# Substitutions in a nanobody against a DUF2188 domain-containing protein

The target was a DUF2188 domain-containing protein: MPKGIVLLATPEGWRHSVLTEDGGMHCGRLTDVSVNADPAEARAAAAATVAELAHDFHETRVDVTWNPPREPGSWTAQVTVAASSPNTFP

The starting nanobody, numbered sequentially along its chain, was: EVQLVESGGGLVQPGRSLTLSCAASGFTVSTYVMGWYRQAPGKQRELVAAIGPRWDLLVDSVKGRFTISRDNAKNSIYLQMNSLRPEDTALYYCAASKRLRRDLDYWGQGTQVTVSS

All structures and outcomes described here were computed, and none was confirmed by experiment.

## CDR2 and the target's strands

Round 1 made the substitution G52->K in CDR2, and predicted affinity was lower. The glycine had no consistent contact with the target, and the lysine variant could not be placed reliably against it, so the contacts did not explain the loss. The starting nanobody remained the parent sequence.

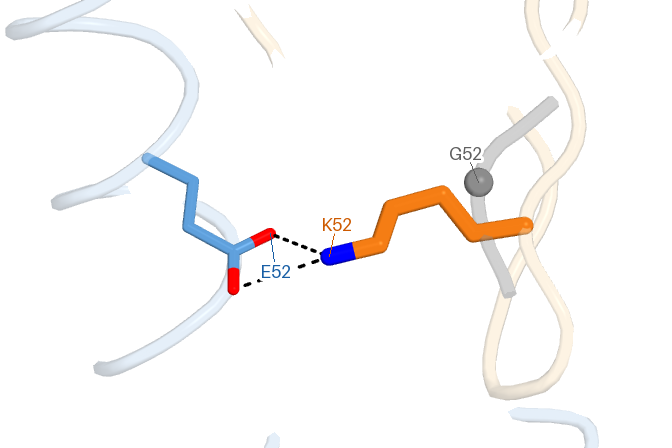
G52->K is shown with target E52, with the old side chain in gray, the new one in orange and the target in blue. Dashes in these pictures mark polar contacts in a single prediction; only those that persist from model to model count as bonds in the text.

Round 2 combined D56->E and L57->M, giving what was expected to be a weaker binder. Binder D56 had formed a salt bridge with target R29 and hydrogen bonded to its backbone, while binder L57 rested against target H16, V18, H26, C27 and L53. The variant had no dependable binding pose. Longer side chains may have upset this close fit, but neither substitution could be blamed individually.

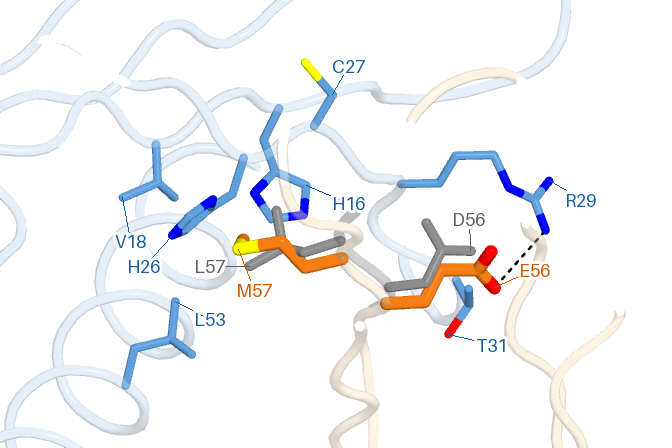
D56->E and L57->M are shown with target H16, V18, H26, C27, R29 and L53.

With R54->E in round 3, predicted affinity fell. Binder R54 had hydrogen bonded to target T31 through its backbone and lain against target D32. No reliable complex emerged for the glutamate, though repulsion from the acidic D32 was a plausible cause.

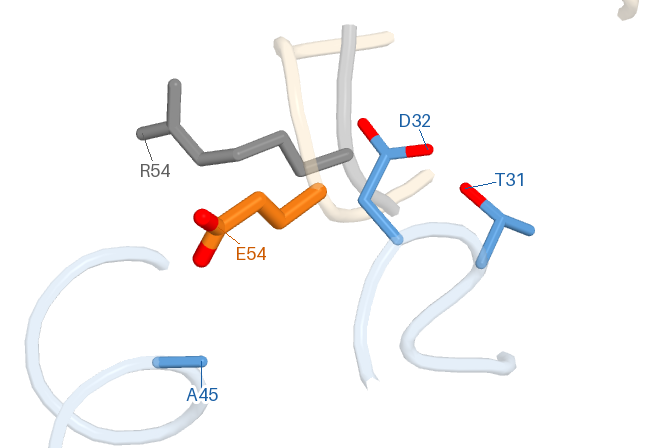
R54->E is shown with target T31, D32 and A45.

Round 4 tried D56->Q, which was expected to weaken binding. Glutamine is neutral and a carbon longer than aspartate, so it could not have kept the salt bridge to target R29 and may have been poorly placed to reach that residue's backbone. Its pose was too uncertain to check.

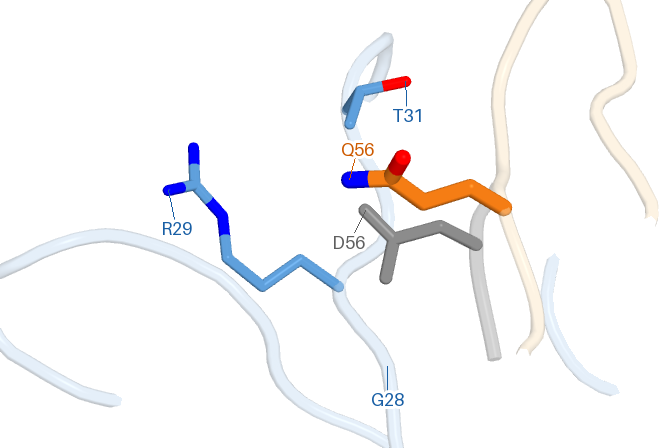
D56->Q is shown with target G28, R29 and T31.

In round 5, L58->Y left predicted affinity about the same, and the parent sequence was kept. Leucine and tyrosine both made a backbone-to-backbone hydrogen bond with target C27. Such a bond uses no side-chain atoms, which probably explained why this exchange was tolerated but added nothing.

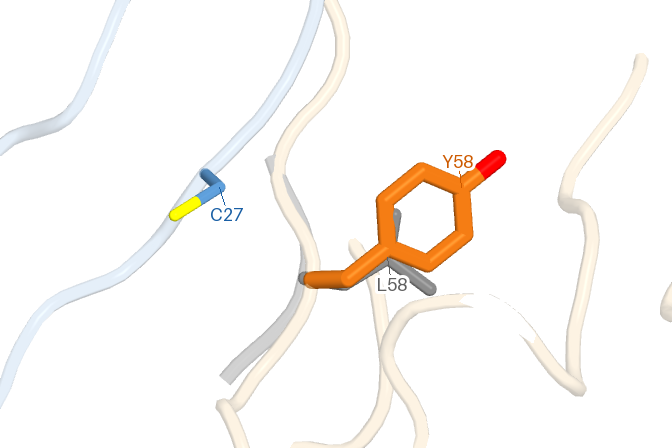
L58->Y is shown with target C27.

W55->N, in round 6, was expected to make a weaker binder. The CDR2 tryptophan had leaned on target helix residues T49 and L53 and hydrogen bonded to target E52, while its backbone bonded to target T31. Asparagine can form hydrogen bonds but lacks the broad nonpolar face of an indole ring. Losing that surface may have been why the variant found no clear pose.

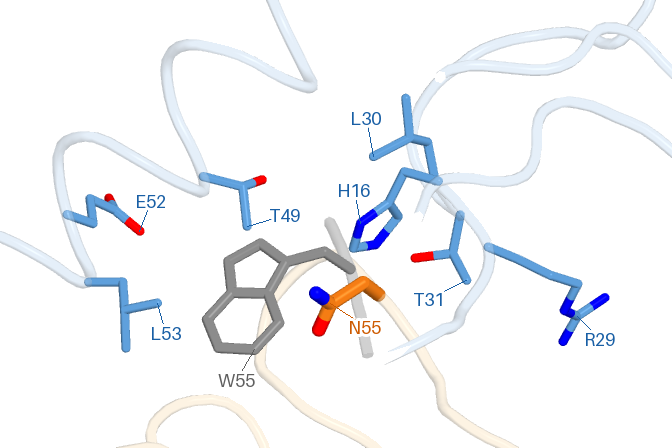
W55->N is shown with target residues including T31, T49, E52 and L53.

Round 7 introduced L58->D, and predicted affinity dropped. The leucine's only steady contact had been its backbone bond to target C27, and the variant gave no trustworthy pose. Aspartate is charged and a poor strand former, so it may have unsettled the backbone shape needed for that bond.

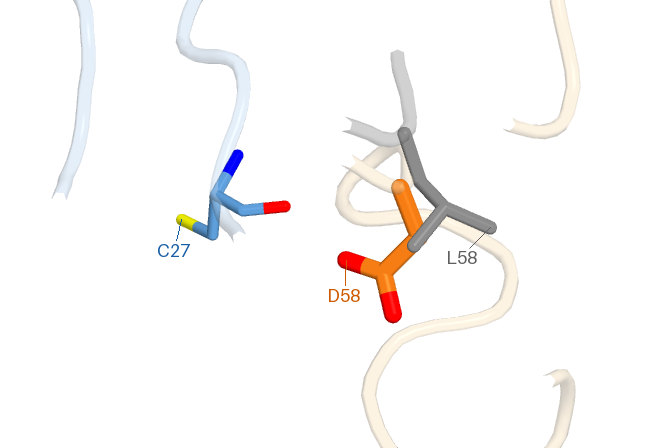
L58->D is shown with target C27.

L58->W in round 8 also lowered predicted affinity. The modelled complex was too uncertain to show whether the bond to target C27 survived. Since tyrosine had been tolerated, an aromatic ring as such was unlikely to be the problem, but the larger indole may have exceeded the available room.

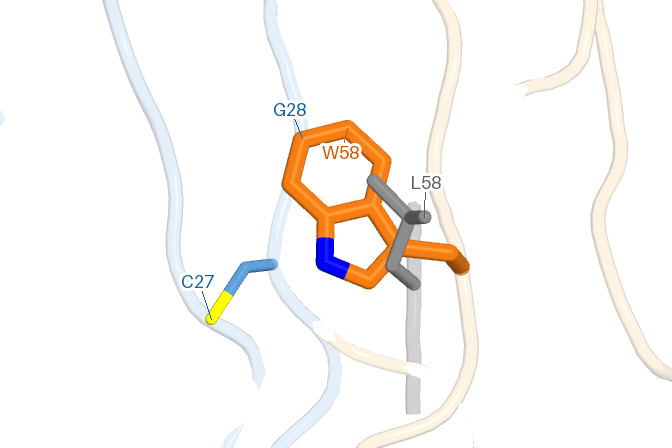
L58->W is shown with target C27 and G28.

Round 9 tested D56->P, and the result was expected to be a weaker binder. The aspartate had used its backbone to bond with target H16 and R29, and its side chain to hold R29 as well. Proline has neither a backbone NH nor a charge, which probably dismantled much of that network. No convincing pose was found, and the parent sequence was still the starting one.

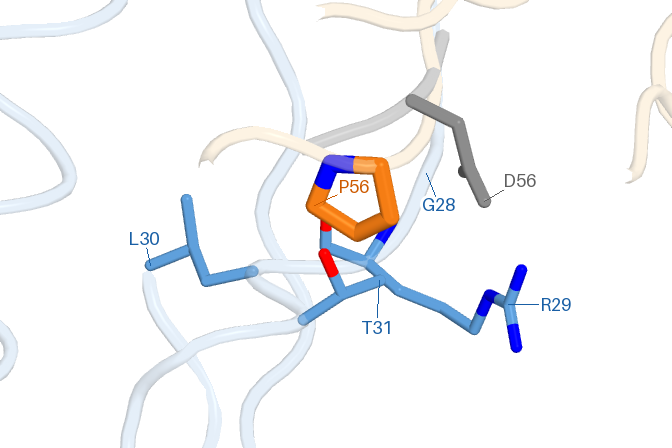
D56->P is overlaid on the parent sequence's pose, with target G28, R29, L30 and T31.

## CDR3 and the target's helical surface

Round 10 made L104->M in CDR3, and predicted affinity was much higher. Neither residue had a steady target contact, but the interface changed around them. Binder R99 gained packing and a salt bridge with target D56, and binder L100 settled against target L53. Meanwhile, binder W55 lost its hydrogen bond to target E52, and binder L57 lost contact with target H16 and V18.

The effect therefore seemed indirect: the flexible, unbranched methionine may have let CDR3 sit better against the target's helical surface. This variant became the parent sequence.

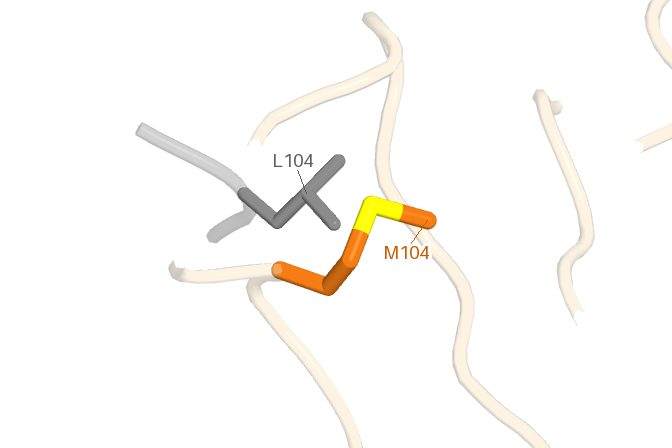
L104->M is shown with no target residue near enough to be drawn.

## Polar contacts of CDR2

In round 11, R54->Q was expected to give a much weaker binder. In the new parent sequence, binder R54 formed a salt bridge with target D32. Glutamine preserved the backbone bonds to target T31 and still lay against D32, but could not pair with its charge. The missing salt bridge was the likeliest cause in this background.

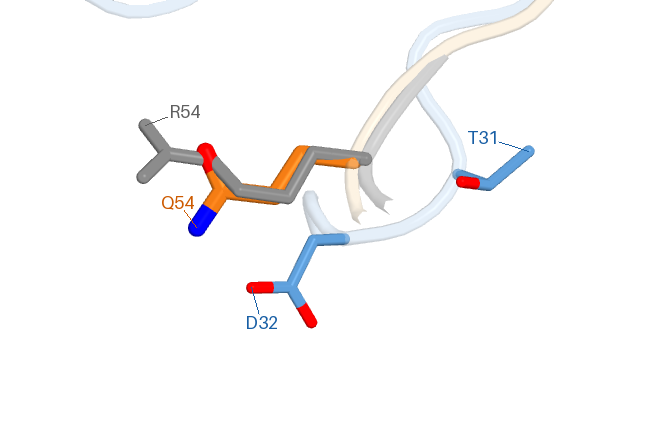
R54->Q is shown with target T31 and D32.

D56->S followed in round 12 and sharply lowered predicted affinity. Binder D56 had engaged target R29 through packing, hydrogen bonds and a salt bridge, whereas the serine variant could not be positioned with any certainty. A short, neutral hydroxyl group was apparently no replacement for the carboxylate.

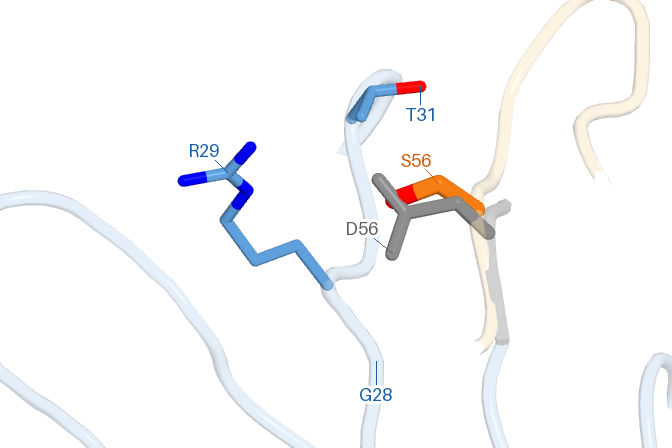
D56->S is shown with target G28, R29 and T31.

## The CDR3 tip and the end of CDR2

Round 13 tried R101->Y in CDR3, and predicted affinity was far lower. The arginine had only grazed target D56 and F57, and the tyrosine variant had no reliable pose. Such light contacts did not account for so large a loss, although a rigid ring may have disturbed the loop's shape.

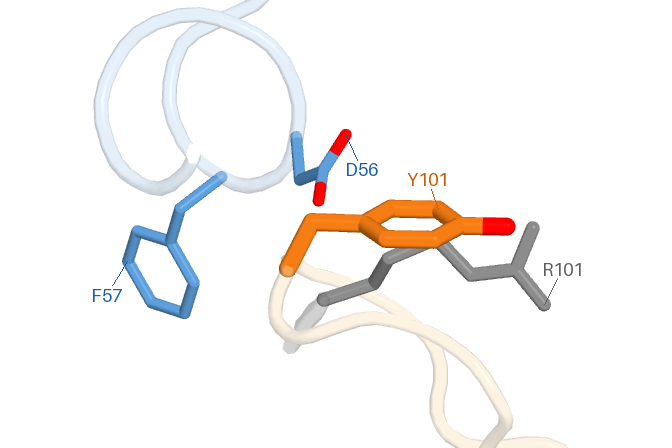
R101->Y is overlaid on the parent sequence's pose, with target D56 and F57.

Round 14 paired V59->L in CDR2 with L100->F in CDR3, and the variant was expected to be a far weaker binder. Binder V59 had sat against target H26, while leucine only brushed target M25 and H26. Binder L100 had contacted target L53 and F57, while phenylalanine kept only L53. Binder L57 regained contact with target H16. Both larger side chains seemed to fit less well, but their effects could not be separated.

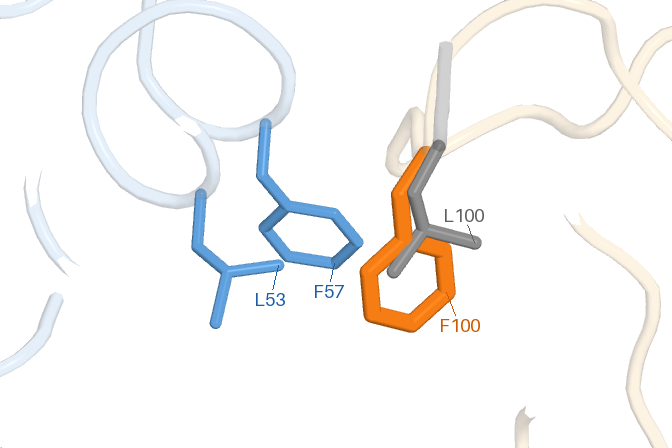
L100->F is shown with target L53 and F57.

With R101->T in round 15, predicted affinity was higher. Threonine touched target D56 and F57 only lightly, as arginine had, so direct contacts did not explain the gain. Taken with the tyrosine result, it suggested that a compact side chain suited this part of the loop. T101 joined M104 in the parent sequence.

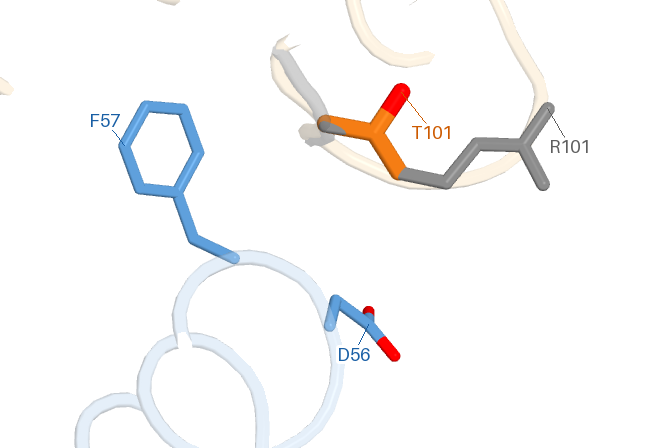
R101->T is shown with target D56 and F57.

## CDR2 between the target's loop, helix and strands

Round 16 combined G52->K and R54->Q, producing what was expected to be a stronger binder. Where glycine had made no steady contact, binder K52 formed a salt bridge with target E52. Binder Q54 kept the arginine's contacts with target T31 and D32 and added a backbone-to-backbone bond with D32. Elsewhere, binder L47 met target F57, the backbone of binder P53 bonded to target T31, and binder W55 recovered its hydrogen bond to target E52. Binder L100 lost contact with target L53.

Each substitution had lowered predicted affinity when made alone in an earlier parent sequence. By this round R54 no longer showed a salt bridge to target D32, so replacing it may have cost less, and removing its charge may have helped accommodate a nearby lysine. The altered CDR3 could also have mattered, so neither substitution could be given the credit. Both were carried forward.

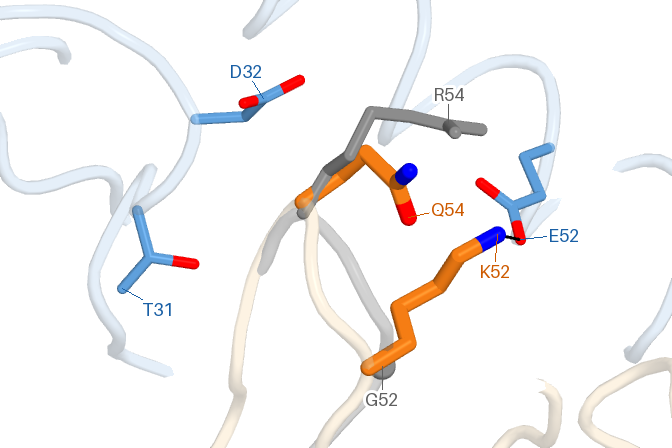
G52->K and R54->Q are shown with target T31, D32 and E52.

Round 17 made L57->I, and predicted affinity fell steeply. Binder L57 had nestled against target H26 and C27, but the isoleucine variant lacked a credible pose. Isoleucine is the same size as leucine but branches closer to the backbone, which may have crowded the neighbouring hydrogen bonds to the target strand. The substitution was not kept.

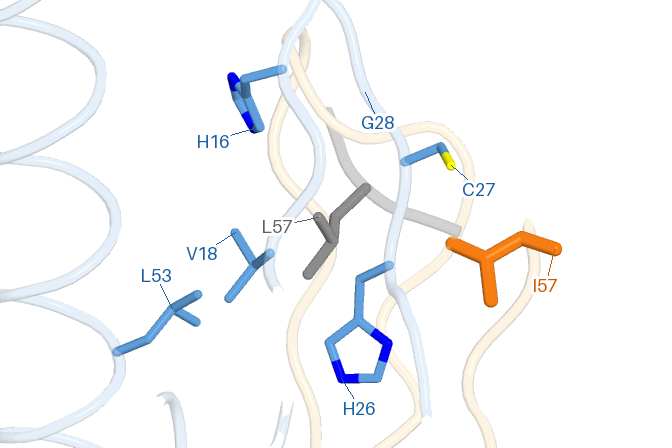
L57->I is shown with target H16, V18, H26, C27, G28 and L53.

## The whole interface

The best design was the round 16 variant, carrying G52->K, R54->Q, R101->T and L104->M. Its predicted affinity was far higher than that of the starting nanobody, and its interface was modelled with confidence.

Its sequence was: EVQLVESGGGLVQPGRSLTLSCAASGFTVSTYVMGWYRQAPGKQRELVAAIKPQWDLLVDSVKGRFTISRDNAKNSIYLQMNSLRPEDTALYYCAASKRLTRDMDYWGQGTQVTVSS

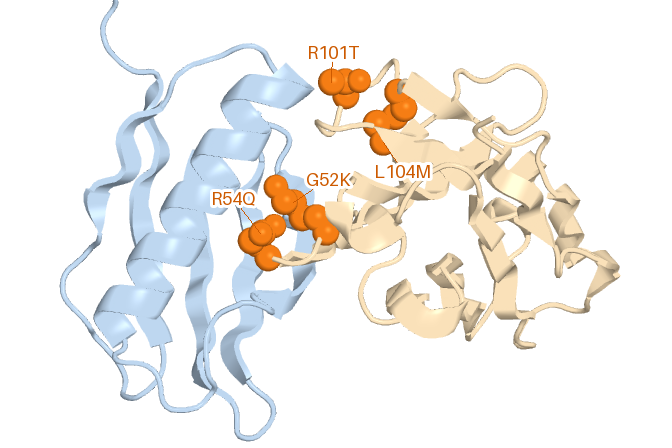
The final complex is shown with the target in pale blue, the binder in pale orange and the side chains that differ from the start as orange spheres.

For this target, the predictions favored a CDR2 whose backbone hydrogen bonded along target C27, R29, T31 and D32, supported by closely fitting side chains. These were tryptophan at binder position 55 against the helix, aspartate at 56 for target R29, and leucine at 57 against target H26 and C27. Binder position 58 bonded through its backbone and accepted leucine or tyrosine. Lysine at 52, reaching target E52, was favored together with glutamine at 54 once CDR3 had changed. Binder V59, D60 and K63 extended the interface along target G24 to C27.

In CDR3, the predictions favored threonine at 101 and methionine at 104, although neither made substantial contact. Their neighbours carried that side of the interface, with binder R99 against target D56, and binder L100 and R102 joining framework L47 around target F57.

The predictions argued against changing binder D56, shrinking W55 to asparagine or moving the branch point of L57. They also disfavored an acidic residue at 54 or 58, tryptophan at 58, tyrosine at 101, and the joint enlargement of V59 and L100.